# A helical minibinder against a cupin domain

The starting design was a 64-residue minibinder that laid its second and third helices across the strands of a fungal cupin type-2 domain-containing protein. Nothing here was measured: all structures and outcomes were computed.

Target sequence: MPSTIIRNTASASSSSSEAAPSTRKGDGAHFVGDVWIDAVFADAATATTAVSVANVTFTPCARTNWHTHRDGQVLRVLAGSGWIADKGGEPRRVRTGDMVWSPPGTVHWHGADDGAYMTHLAVTLGTSDWHEAVSDEEYAKKG

Starting design: SEREEWRREGRREAEELIAQLPSPKKRKVLRLALEEIMGDPDISRSEVKFFLKILRSLIKRGKR

Folding the sequences together gives this model.
């Protein structure tokens, strides 16, 4: 017997006419592990992308490299659990509903917990400067 | 209701702050962020205040 789909009628007209999903895998030069990006908005400026809005999903243990954002970054955790760490500080757990502000020039990483995935909204305000990968030893400092 | 009033006031203040930013691109992405953030029925008053604080910081930096 085939599977039956019960469609969500509240969003049927808008969702049935939307463009195909465009999830892309995060650049291996900027991430450790598997990271998936759903762009909501990105400036296509030829020299650099100054601003963007994306939903970013990290598989367990996956994380960004150390990096900065010229004019800061706002994160809001939409699902799962993860961590953020400023260079020189201790990792801090973040959970669904939490919001993070990383000020301009703050070198940091963020990523999923080792036992859970994480999806967060990322509002990036200015050019990103990507540094080295976050080693397993550094990641283990979360506990 | 009182819950609806502080959410409405928070959104209004956020929109006013965003409008003060000189960069049209930053205004656009922060308006999108506002819609994502304010669209969550479980958002807390402290989270809205935190977002307003971020917006005020961005205005201060943009004036420098």

Helix 2 ran over the target's F41, V51, V53, L121, V123 and L125, while helix 3 covered its V74, M99 and W101. Salt bridges bordered this hydrophobic patch, joining binder K25 to target D43, binder K26 and R61 to target D71, and binder D40 and E47 to target R76. Each step was built on and compared with the reference, meaning the best design up to that point.

## The helix 3 face and the outlying helix 1

Step 1 made the replacement I54L, where the binder's isoleucine rested on target V74 and W101. Versus the reference, the variant was predicted to be the weaker binder. It could not be placed reliably on the target. The two side chains are the same size, so their branching probably mattered.

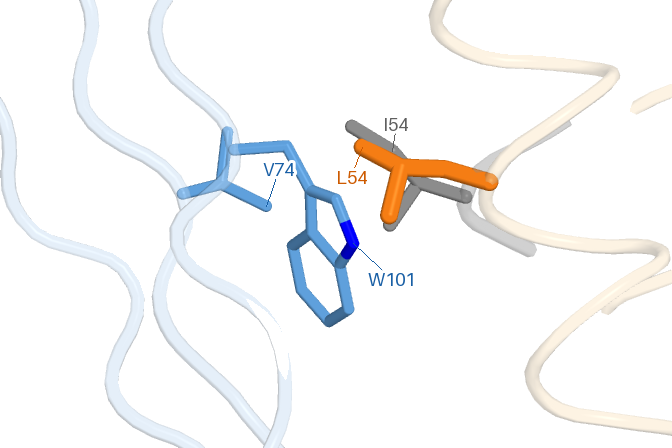
I54L beside target V74 and W101, with the old side chain gray, the new one orange and target residues blue. These views use one predicted model apiece and draw its polar contacts as dashes; a bond that most other predictions lack is treated as absent in the text.

Step 2 tried E4A on helix 1, at a glutamate with no lasting target contact. Here the replacement kept predicted binding about steady. Alanine did not engage the target either, which likely explained the indifference, and it was not carried forward.

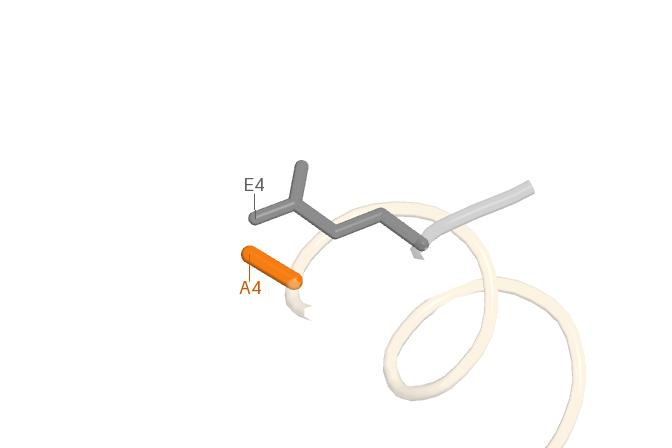
E4A, with no target residue near enough to be drawn.

## Across the strands, from target R76 to F41

Step 3 combined D40I in the binder's loop with E47N and F51Y on helix 3. Both acids had paired with target R76, and F51 had leaned on target M99. The computed verdict was greatly weakened binding. No dependable pose emerged. Depriving R76 of both charged partners was a plausible cause, though the tyrosine's hydroxyl may also have hurt.

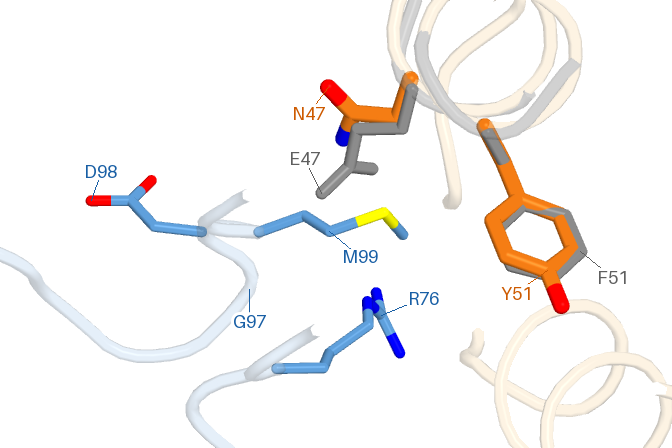
E47N and F51Y laid onto the earlier pose, near target R76, G97, D98 and M99.

Step 4 was E36F, at a helix 2 glutamate lying against target L121. With this replacement, engagement was expected to be severely impaired. The binder's placement became uncertain. Despite the hydrophobic neighbor, there may have been too little room for a rigid ring.

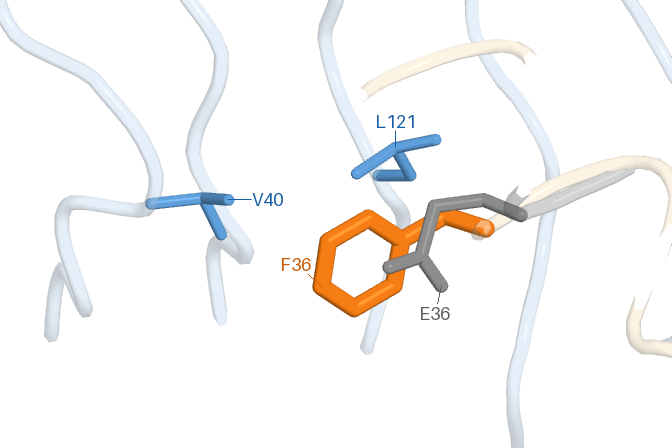
E36F with target V40 and L121.

Step 5 brought together L32T, I37F and I43Y. On helix 2, L32 had touched target F41 and I37 target M99, while I43 in the loop grazed target R76. The modelled hold on the target became much looser. With no trustworthy complex to inspect, lost hydrophobic surface at 32 could not be separated from possible crowding by the new rings.

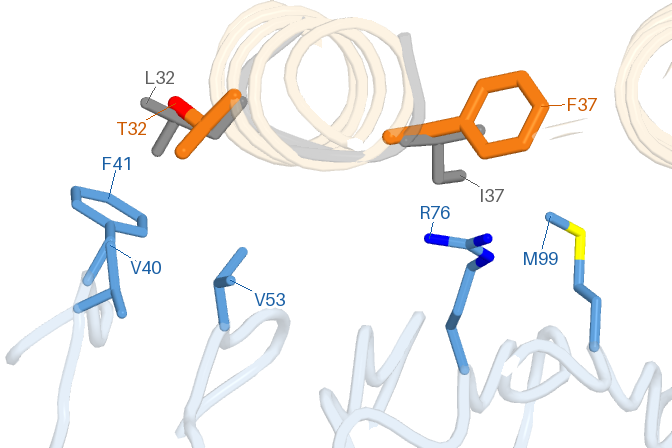
I37F and L32T laid onto the earlier pose, with target V40, F41, V53, R76 and M99.

Step 6 made L30V, A33F and I54V, whose original side chains met target L125, V123 and the V74/W101 pair, respectively. The predicted interface afterward was less stable. No clear binding mode remained. The valines may have left gaps, or the phenylalanine may have propped helix 2 off the strands.

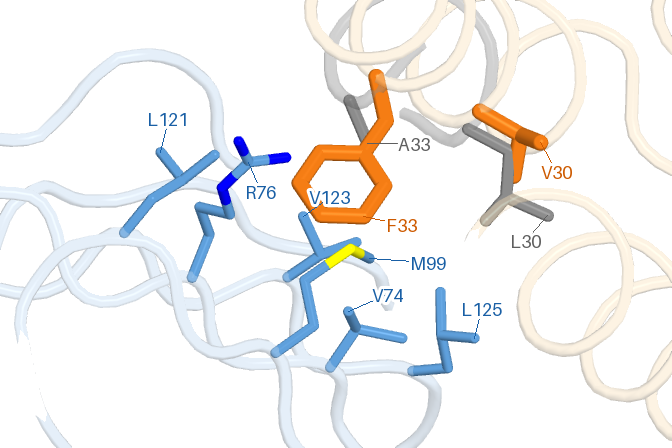
A33F and L30V among target V74, R76, M99, L121, V123 and L125.

Step 7 tried V29H, A33L and I43L. V29 had nestled among target F41, V51 and V53, A33 sat on target V123, and I43 just reached target R76. Against the reference, this was computed to be a far weaker binder. Its position was unresolved, perhaps because two larger side chains landed where helix 2 ran close to the target.

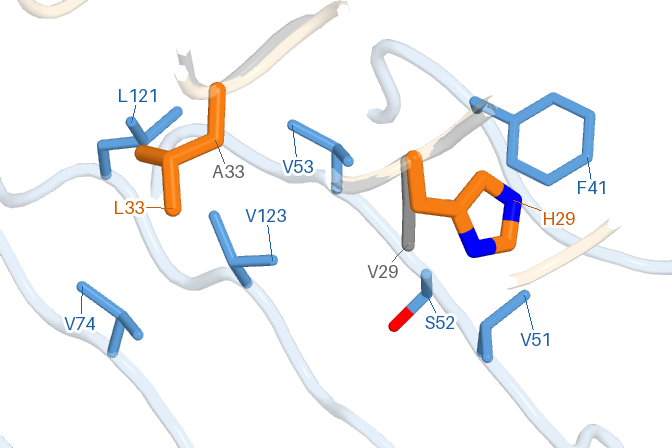
V29H and A33L laid onto the earlier pose, near target F41, V51, V53 and V123.

Step 8 made L32F alone, at the leucine covering target F41. Here the replacement lowered predicted binding. The ring settled against target V40 and V53 instead, which suggested that it fitted the site less well despite finding new neighbors.

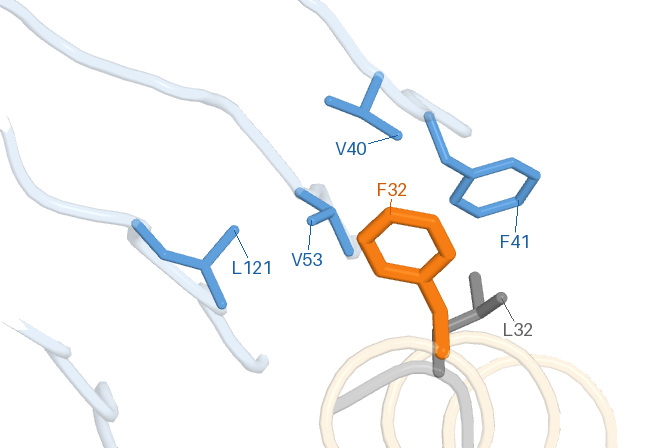
L32F with target V40, F41, V53 and L121.

Step 9 paired L32E with E47Y, changing that same leucine and one of the acids bridging to target R76. The prediction was for much weaker binding. No convincing pose was found. A carboxylate on a hydrophobic patch and a lost salt bridge were both reasonable suspects.

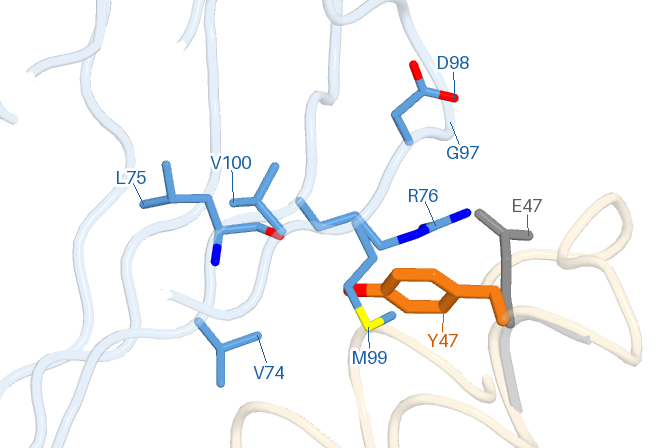
E47Y laid onto the earlier pose, near target R76, G97, D98 and M99.

Step 10 was I37V, trimming one carbon from the side chain on target M99. With valine there, engagement was expected to suffer badly. The binder no longer docked convincingly, suggesting that position 37 needed enough reach to meet the methionine.

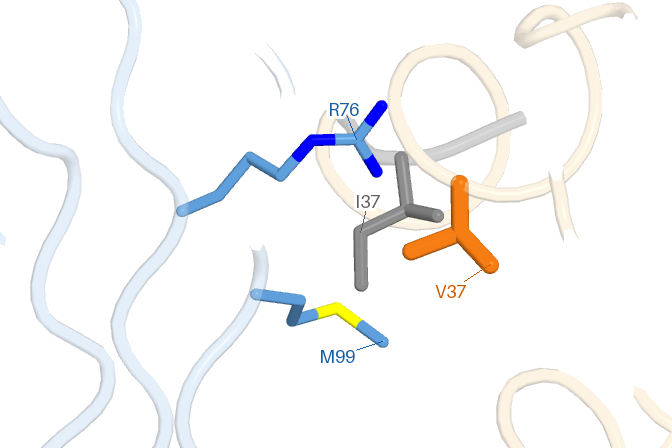
I37V beside target R76 and M99.

## Early helix 2, around target V51

Step 11 combined V29Y and A33N, at the valine contacting target F41, V51 and V53 and the alanine over target V123. The predicted effect was a far looser hold. The pose was too uncertain to read, but both replacements added bulk and polarity to what was probably a tight hydrophobic seam. The starting design remained the reference.

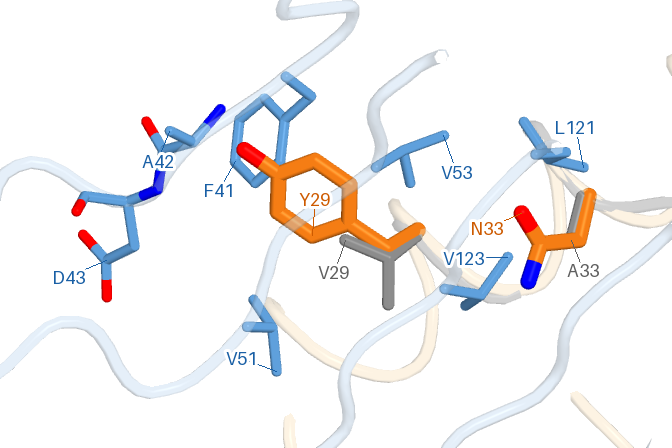
V29Y and A33N laid onto the earlier pose, near target F41, V51, V53 and V123.

Step 12 combined K26Y, V29A and I37L. K26 had formed a salt bridge with target D71, V29 sat among target F41, V51 and V53, and I37 met target M99. The resulting interface was predicted to be far more stable, and this design became the reference.

Y26 lay against target V51, D71 and L125, hydrogen bonding to D71 and the backbone of G126. A29 only brushed the target, while L37 reached both its R76 and M99. Elsewhere, binder K25 gained target V51, A33 left target V123, and D40 stopped packing against target R76. Tyrosine's mix of ring packing and hydrogen bonding seemed well suited to this edge of the patch, and a smaller residue at 29 may have let the helix resettle, but no single replacement could be credited.

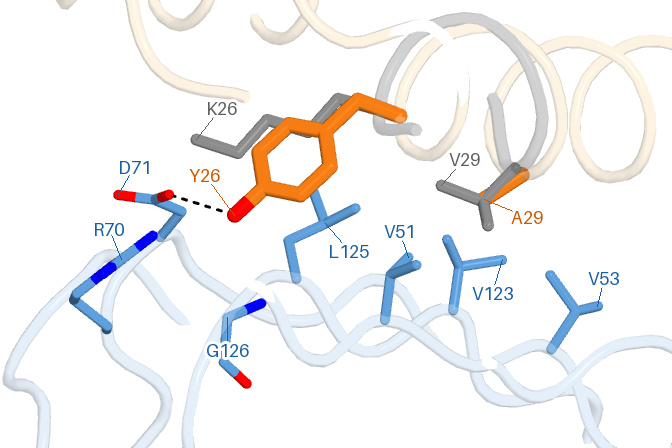
K26Y and V29A with target V51, V53, D71, V123, L125 and G126.

## Along helix 3 and the end of helix 2

Step 13 paired E36N with E47F. In the reference, E36 touched target L78 and L121, and E47 bridged to target R76. The variant was predicted to be the stronger binder, and both replacements were kept. N36 hydrogen bonded to R76 while staying on L121, F47 spread over target G97, D98 and M99, and binder K25 picked up target F41. The new hydrogen bond may have helped offset the lost salt bridge.

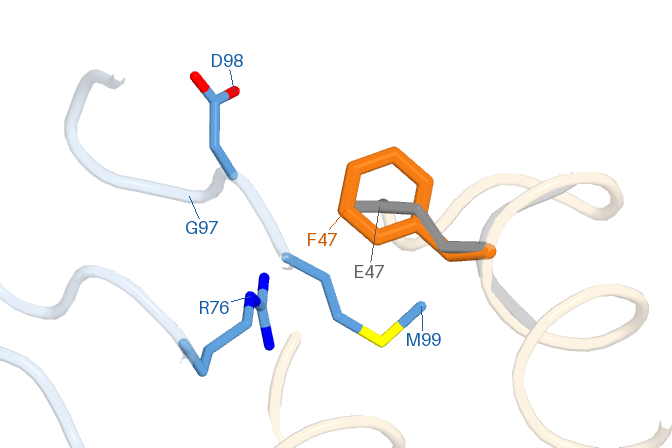
E47F with target R76, G97, D98 and M99.

Step 14 made F50W and L58K on helix 3, where F50 had rested on target M99 and W101, and L58 on target L125. Here the pair sharply lowered computed binding and was dropped. No reliable complex formed. The indole may have been too large, or the lysine costly to bury.

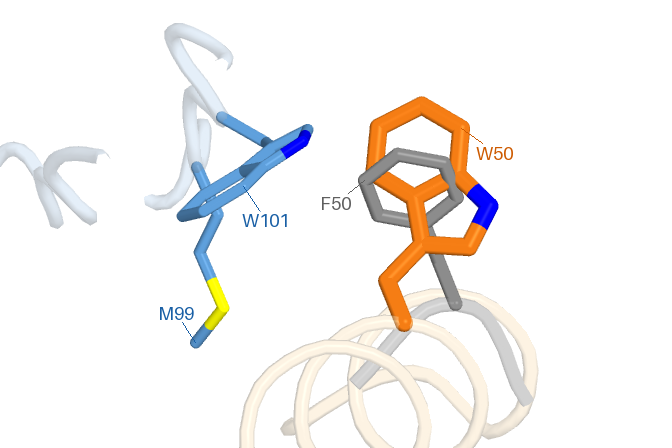
F50W beside target M99 and W101.

Step 15 tried L32R and R61M. L32 by then lay on target V53, while R61 paired with target D71, hydrogen bonded to the backbone of target R70 and leaned on target P104. Binding was predicted to fall far below the reference. The variant had no well-defined pose. Methionine could not reproduce those polar bonds, and arginine brought charge to a hydrophobic site, so either could have been responsible.

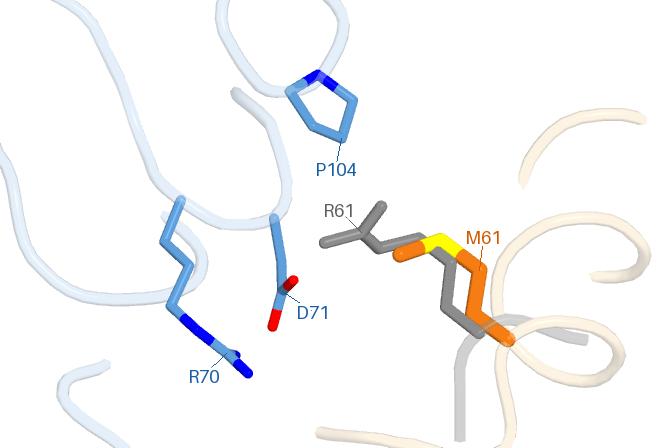
R61M laid onto the earlier pose, with target R70, D71 and P104.

Step 16 was F51M, at a ring that only skimmed target M99. With methionine there, engagement was expected to be greatly impaired, so F51 stayed. M51 made similarly faint contact, and binder F47 lost target D98. These small shifts did not explain so large a drop.

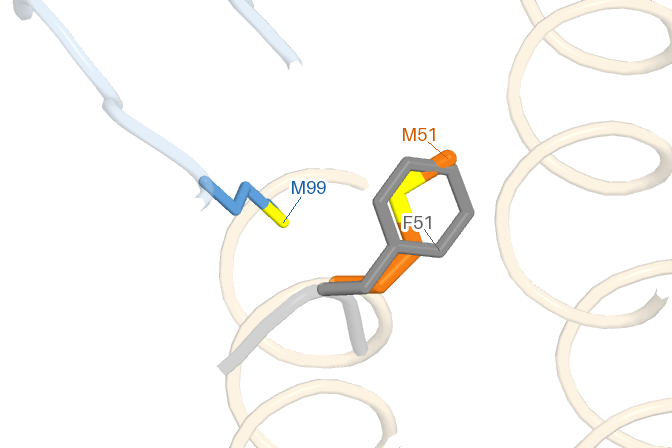
F51M beside target M99.

Step 17 was F47T, at the ring lying across target G97, D98 and M99. The modelled hold became tighter, and the replacement was kept. T47 touched only M99, but binder F51 now packed against that methionine too, and binder R61 added packing against target D71. The smaller side chain may have allowed helix 3 to seat better.

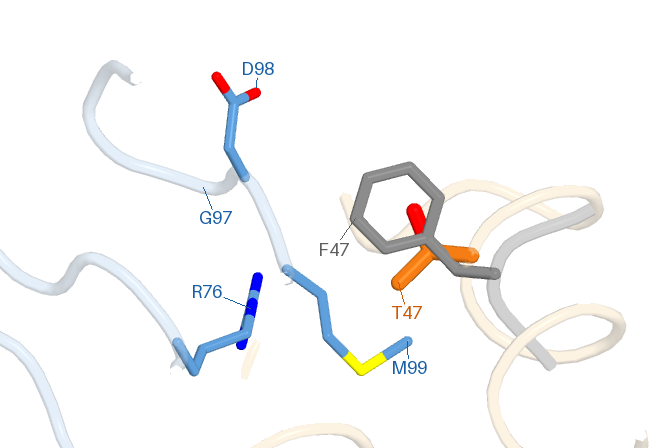
F47T with target R76, G97, D98 and M99.

## The interface as a whole

The best design carried K26Y, V29A, E36N, I37L and E47T. It had a confidently modelled interface and was predicted to bind far better than the start.

Final design: SEREEWRREGRREAEELIAQLPSPKYRKALRLALENLMGDPDISRSTVKFFLKILRSLIKRGKR

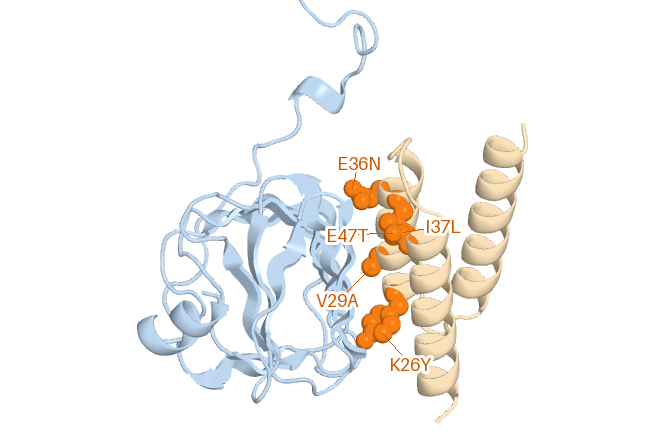
The final complex, with the target pale blue, the binder pale orange and side chains that differ from the start as orange spheres.

The predictions favored a closely fitted hydrophobic center: binder L32 on target V53, L37, F50 and F51 around target M99, I54 on target V74 and W101, and L58 on target L125. Small residues suited binder positions 29, 33 and 47. At the rim, they favored side chains that could answer the target's charges, with K25 facing target D43, Y26 and R61 facing target D71, and N36 and D40 facing target R76. Several of these preferences rested on grouped replacements or on contacts alone.

The clearest things to avoid were phenylalanine at binder position 32 or 36 and the seemingly mild I37V, F51M and I54L, each of which weakened predicted binding on its own. Grouped replacements also argued, less directly, against bulk at 29, 33 or 50, charge at 32 or 58, and removing salt bridges without supplying another polar partner.